Student: The target is a globin from Micromonospora: MSVQEVVGQWLRLVVADAELSPYLIGVDLERLGAHLAAGLAAAVDGQPATDPWRGFGLSEEQHRRVVDYLAGVLWALDEPDDRIARARRAFAGEVGA

The starting design is an 83-residue minibinder: MEREELERELRRFREALIRKLKRQIRKLLKEYPDSEEIRRFADNALRIAEYPEVPLVELIEIIFEIRELVERIIRRAARERAQ

Folding the sequences together gives this model.
Amino acid sequence: MSVQEVVGQWLRLVVADAELSPYLIGVDLERLGAHLAAGLAAAVDGQPATDPWRGFGLSEEQHRRVVDYLAGVLWALDEPDDRIARARRAFAGEVGA
Amino acid sequence: MEREELERELRRFREALIRKLKRQIRKLLKEYPDSEEIRRFADNALRIAEYPEVPLVELIEIIFEIRELVERIIRRAARERAQ
Repeated sequence: MSVQEVVGQWLRLVVADAELSPYLIGVDLERLGAHLAAGLAAAVDGQPATDPWRGFGLSEEQHRRVVDYLAGVLWALDEPDDRIARARRAFAGEVGA
Repeated sequence: MEREELERELRRFREALIRKLKRQIRKLLKEYPDSEEIRRFADNALRIAEYPEVPLVELIEIIFEIRELVERIIRRAARERAQ
């Protein structure tokens, strides 16, 4: 898995989403991408990861939508289910029951 | 120009998602051939996937509904066994 490829596709999906794209106005996408790649790499290795989306003021539903896009990209690239689950937890849109 | 390239990439990604979704649904139907719940889910998911106006994120949500459905079926079977 190439984390750079995943993050590139992830950001393209978010940019194309009319509900989410307004949050990216004025954002240095190259810098954001680097932070997301670092977080994703840590997450798939089972290590603590920082979620760069946390500071964007997204609602709970919007944050979940952002993370769903990541999961969709990983799934489309045939990544293992346990790796997808780790990535989802690291970027925390889930509320544990 | 950049917009057109983005739209092409999104279309390609959507097609890849739908292709894999169909493979997963076929596998699910083969694995649980007698489950009406799975059959009903599969029919609905395939119908939704045929409409290009469905937002991409909703297709992704269908993918995760598969996992929840399977887990529910497994849990029900385990509960029935563990009287």

Where do they meet?

Tutor: Binder helices 1 and 3 cover a mostly helical site. There the target's Leu13, Tyr69, Gly72, Trp75 and Ala76 form a largely nonpolar patch, bordered by Arg12, Arg65, Asp68, Asp78, Asp81 and Arg88. All structures and outcomes here come from computation, not experiment.

Student: Each variant is compared with the best design so far, the parent. What does K20F+I63Y do? Both original binder residues touch target Trp75, and Lys20 also hydrogen-bonds to its backbone and pairs with target Asp78.

Tutor: Predicted binding is greatly reduced, and no reliable pose emerges. Losing the salt bridge or crowding Trp75 with rings could be responsible.

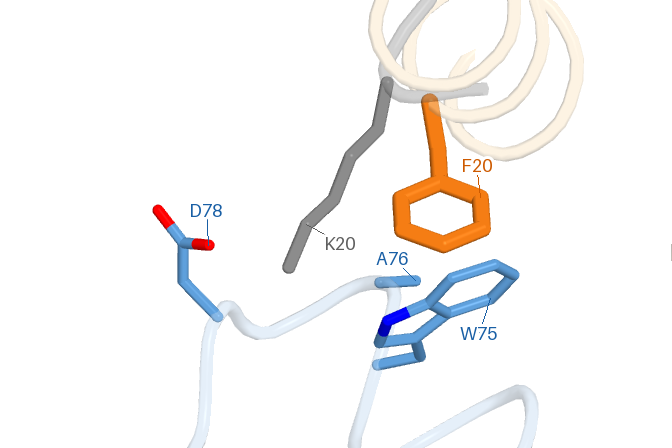
K20F beside target Trp75, Ala76 and Asp78, with the old side chain gray, the new one orange and target residues blue. Dashes in these pictures mark polar contacts in a single prediction; the discussion ignores those that don't recur across predictions.

Student: What about K20E+F64K? Binder Phe64 rests against target Ala71 and Ile84.

Tutor: It ranks far worse, with its placement uncertain. Glu20 may repel target Asp78, while Lys64 would bring charge to a nonpolar contact.

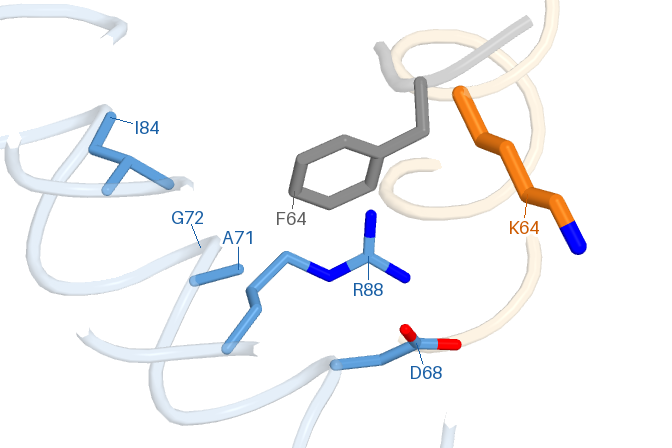
F64K overlaid on the parent's pose, near target Asp68, Ala71, Ile84 and Arg88.

Student: And L17K+K20R? Binder Leu17, like Lys20, lies against target Trp75.

Tutor: The pair scores far below the parent and yields no dependable complex. Arginine keeps the charge at 20, so I suspect the cost of burying Lys17, though neither change is isolated.

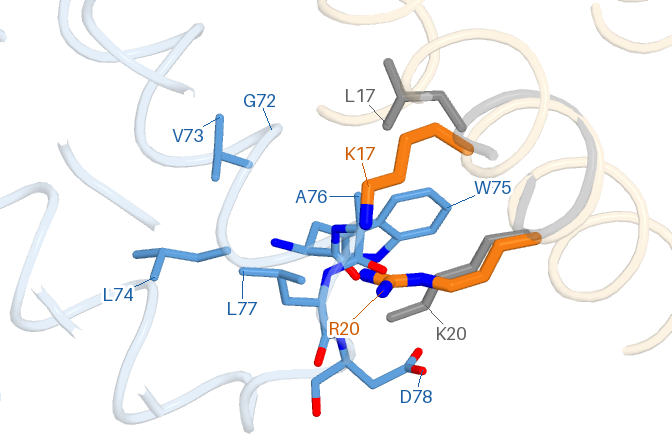
L17K+K20R overlaid on the parent's pose, along target Gly72 through Asp78.

Student: L17G+R67E changes that leucine again, along with binder Arg67, which touches target Asp81 and sits near the like-charged Arg88.

Tutor: This is predicted to weaken binding sharply, leaving the pose unresolved. Glycine offers Trp75 no side chain and may loosen the helix, which could mask whatever Glu67 does.

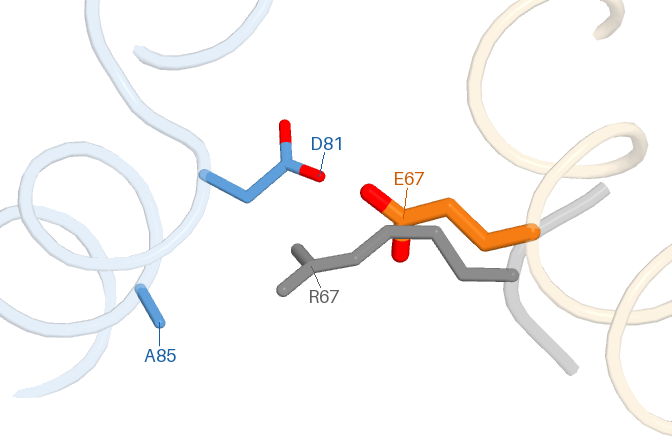
R67E near target Asp81 and Ala85.

Student: How does L56I+V57I fare? Binder Leu56 only grazes target Leu13 and Tyr69, while Val57 meets Arg65 and Tyr69.

Tutor: Predicted binding is greatly improved, and this becomes the parent. Ile56 settles against Leu13, Ile57 keeps valine's partners, and Phe64 reaches target Asp68. Binder Glu61 no longer sits near that like charge, though Glu9 loses its salt bridge to target Arg12. Together the isoleucines probably seat helix 3 more snugly.

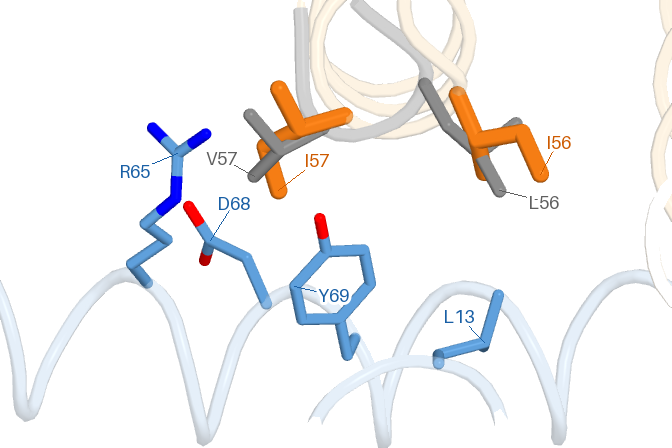
L56I+V57I with target Leu13, Arg65, Asp68 and Tyr69.

Student: What of F13N+I60V? Binder Phe13 covers target Gln9, Leu13, Val73 and Ala76, and Ile60 covers Asp68, Tyr69 and Gly72.

Tutor: It ranks far worse and cannot be placed reliably. Both side chains shrink and one turns polar, probably leaving the nonpolar patch poorly covered.

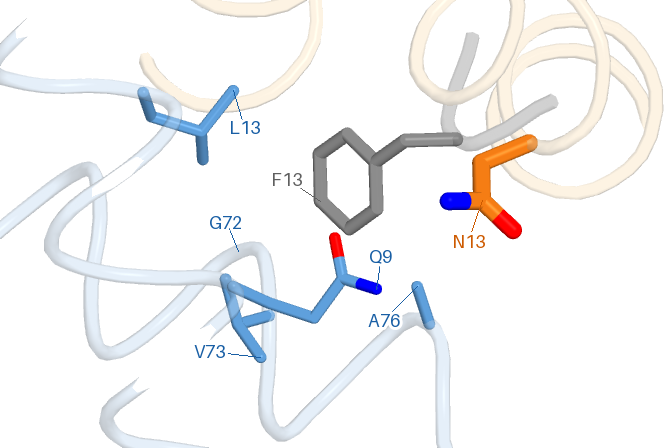
F13N among target Gln9, Leu13, Val73 and Ala76.

Student: And I63L+R67E? Binder Ile63 touches target Trp75, and Arg67 still touches target Asp81.

Tutor: It scores above the parent, so both changes carry forward. Leu63 stays on Trp75, while Glu67 just brushes it and target Arg88. Binder Leu17 gains target Gly72 and Ala76, and Lys20 loses its backbone hydrogen bond. Leucine may fit better, or a negative charge may suit Arg88.

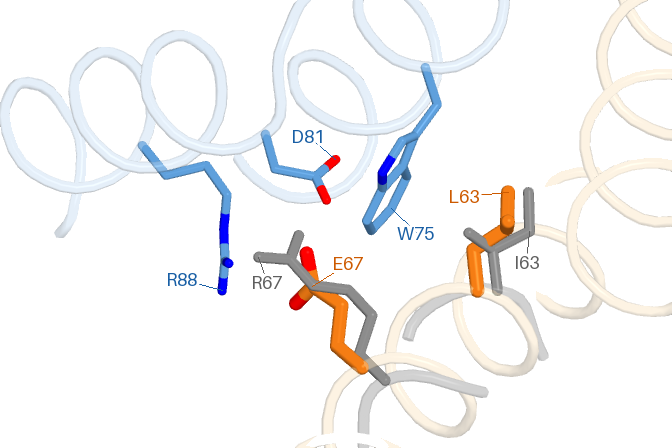
I63L+R67E beside target Trp75, Asp81 and Arg88.

Student: What happens with I57W+I60W? These binder isoleucines share target Tyr69, with Ile57 also on Arg65 and Ile60 on Asp68 and Gly72.

Tutor: Predicted binding is severely reduced, without a trustworthy pose. Two tryptophans are probably too bulky where the helices approach closely.

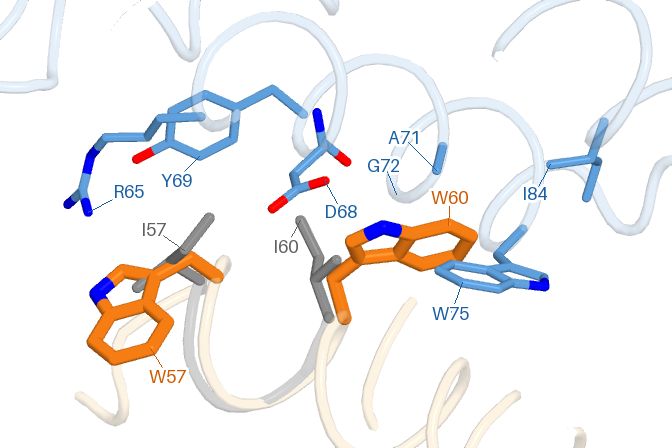
I57W+I60W overlaid on the parent's pose, near target Arg65, Asp68, Tyr69 and Gly72.

Student: How about F64L+I74K? Binder Phe64 now contacts target Asp68, Ala71, Trp75 and Arg88, while Ile74 has no consistent partner.

Tutor: Predicted binding is essentially unchanged, and the parent stays. Leu64 retains Asp68 and Trp75, and Lys74 likewise finds no partner. The ring at 64 seems dispensable.

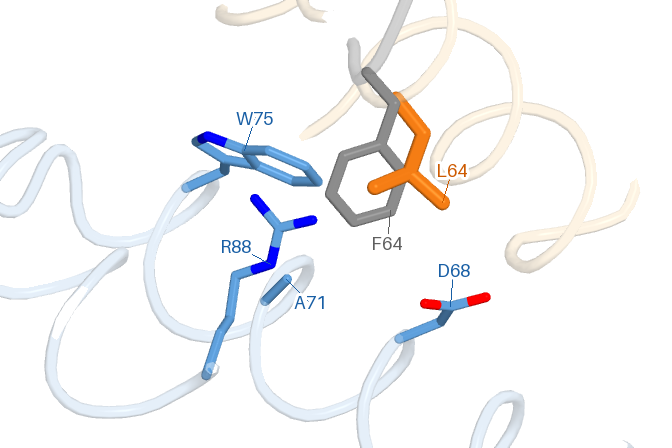
F64L with target Asp68, Ala71, Trp75 and Arg88.

Student: And K20L+R23Y? Binder Lys20 and Arg23 both form salt bridges with target Asp78, and Lys20 still touches Trp75.

Tutor: This scores far below the parent, with no convincing pose. Removing both positive partners of Asp78 is a plausible cause.

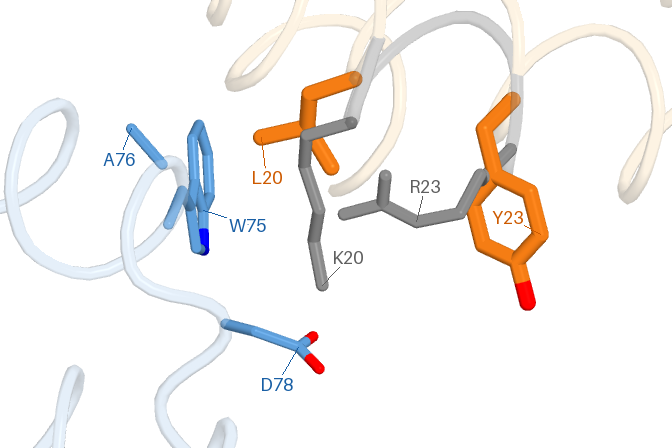
K20L+R23Y near target Trp75, Ala76 and Asp78.

Student: L17M+F64Y alters binder Leu17, on target Gly72 and Ala76, and the ring lying between target Asp68 and Trp75.

Tutor: It ranks worse. Met17 keeps leucine's partners, while Tyr64 hydrogen-bonds to Asp68 and leaves target Ala71. These contacts do not clearly explain the drop.

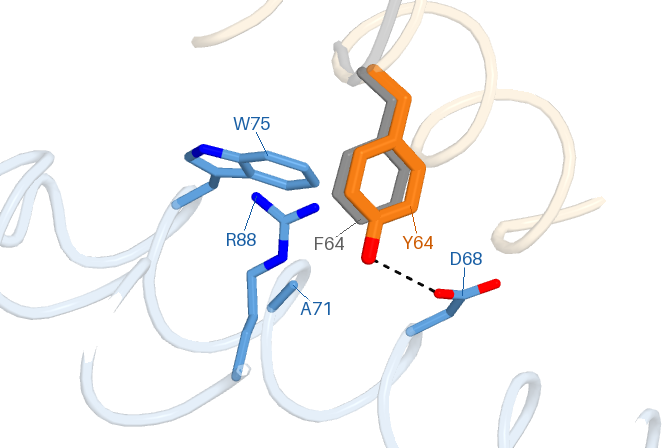
F64Y beside target Asp68, Ala71, Trp75 and Arg88.

Student: What does L17F+F64Q do at those same positions?

Tutor: It ranks about level with the parent, which is retained. Phe17 adds target Trp75, and Gln64 trades its packing for a hydrogen bond to target Asp68. Binder Lys20 regains its backbone hydrogen bond, while Arg23 loses its salt bridge. Gains and losses may cancel.

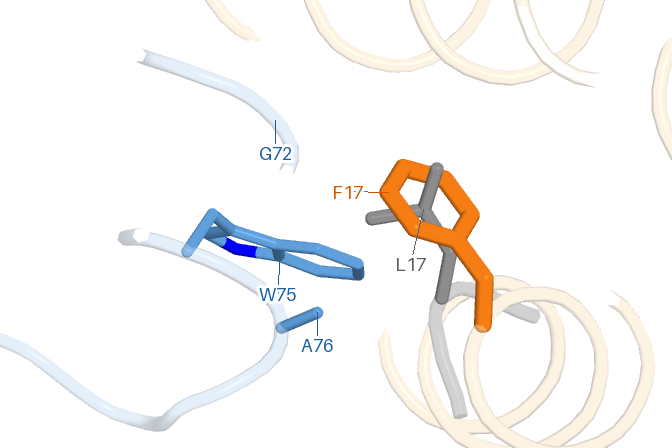
L17F with target Gly72, Trp75 and Ala76.

Student: And F13I+Q24K? Binder Phe13 spans target Gln9, Leu13, Gly72, Val73 and Ala76, while Gln24 now makes no lasting contact.

Tutor: The pair is predicted to strengthen binding and becomes the parent. Ile13 keeps only Gln9 and Leu13, but Lys24 forms a salt bridge with target Asp81. Binder Ala16 and Leu17 gain target Ala76 and Trp75, respectively. The charge pair may help, or the smaller residue may let helix 1 settle closer.

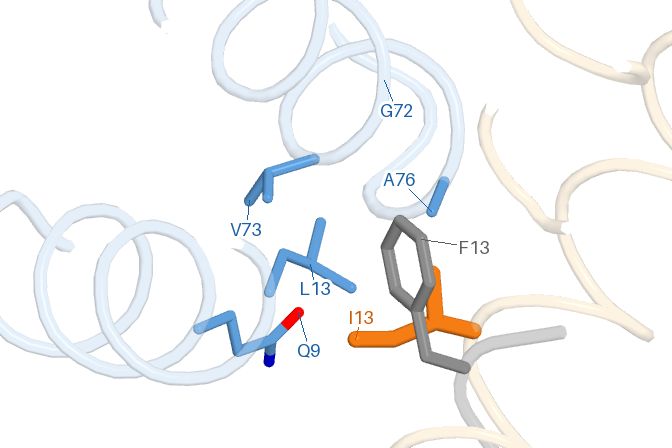
F13I among target Gln9, Leu13, Gly72, Val73 and Ala76.

Student: What about K20G+I57V? Binder Lys20 engages target Trp75 and Asp78, and Ile57 meets Arg65 and Tyr69.

Tutor: Predicted binding is reduced. Gly20 loses both partners, Val57 keeps only Tyr69, and binder Ile56 slips off target Leu13. The shorter residues apparently lack the reach.

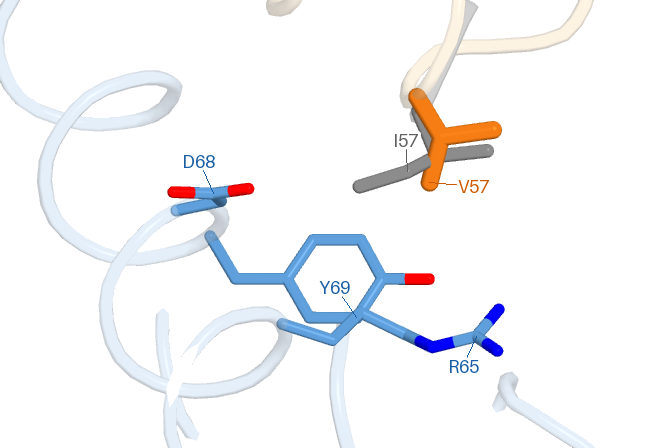
I57V near target Arg65, Asp68 and Tyr69.

Student: How does E9Q+I60N compare? In this parent, Glu9 pairs with target Arg12 again, and Ile60 lies over target Asp68, Tyr69 and Gly72.

Tutor: It ranks far worse, and its binding mode is uncertain. Gln9 cannot form a salt bridge, and polar Asn60 probably suits the close packing poorly.

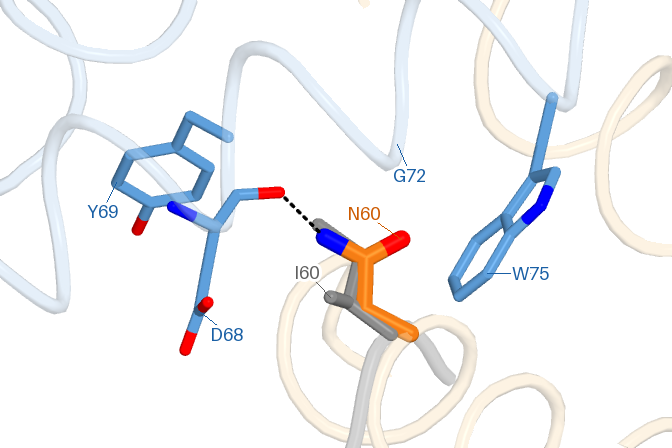
I60N with target Asp68, Tyr69, Gly72 and Trp75.

Student: And M1R+I56F? Binder Met1 touches target Arg12, while Ile56 sits against target Leu13 and Tyr69.

Tutor: This scores below the parent. Arg1 makes no stable contact, perhaps repelled by Arg12. Phe56 keeps Leu13 but loses Tyr69, and binder Leu17 leaves target Trp75, suggesting a disturbed fit.

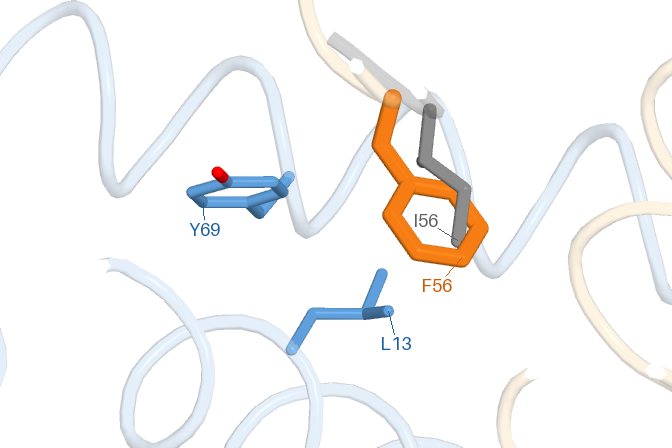
I56F beside target Leu13 and Tyr69.

Student: What of L6W+L63R? Binder Leu6 rests on target Arg12, and Leu63 on target Trp75.

Tutor: It is predicted to weaken binding greatly. Both contacts persist, Trp6 adds target Ala16, and Arg63 forms a salt bridge with target Asp81. However, binder Ile13, Ala16 and Leu17 lose target Leu13, Ala76 and Gly72, respectively. The additions seem to come at the expense of central packing.

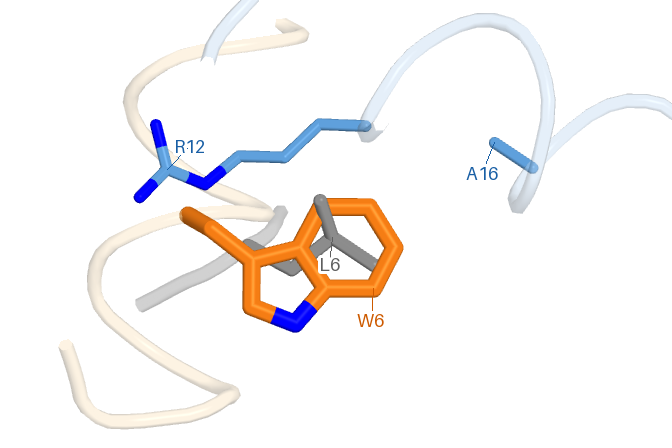
L6W near target Arg12 and Ala16.

Student: Which design ranks best overall?

Tutor: The one carrying F13I+Q24K+L56I+V57I+I63L+R67E, which scores far above the start and has a confidently predicted interface: MEREELERELRRIREALIRKLKRKIRKLLKEYPDSEEIRRFADNALRIAEYPEVPIIELIEILFEIEELVERIIRRAARERAQ

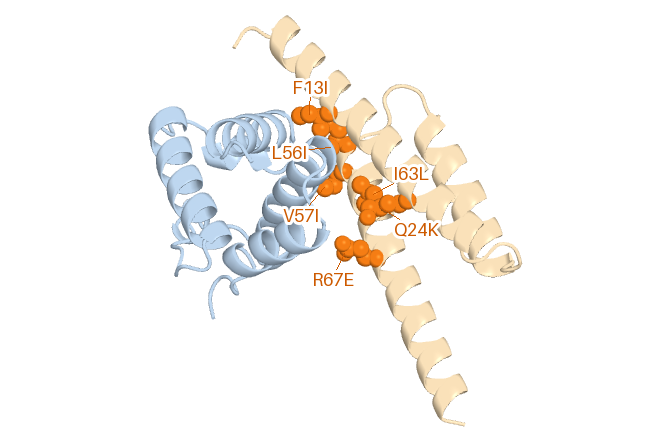
The final complex, with the target pale blue, the binder pale orange and side chains that differ from the start as orange spheres.

Student: So what does this target want from a binder?

Tutor: The changes come in pairs, so individual roles remain inferences. The predictions favor medium-sized nonpolar side chains in the center: binder Ile13 and Ile56 against target Leu13, Ile57 and Ile60 around target Tyr69, and Leu17 and Leu63 against target Trp75. Around them, they favor complementary charges: binder Lys20 and Arg23 for target Asp78, Lys24 for Asp81, Glu9 for Arg12 and Glu67 for Arg88. Binder position 64 appears more tolerant, accepting leucine, or glutamine alongside Phe17.

They disfavor polar or charged residues in that center, glycine at 17, bulky rings at 56, 57 and 60, and losing the positive charge at 20. An extra salt bridge seems worth having only if the central packing survives.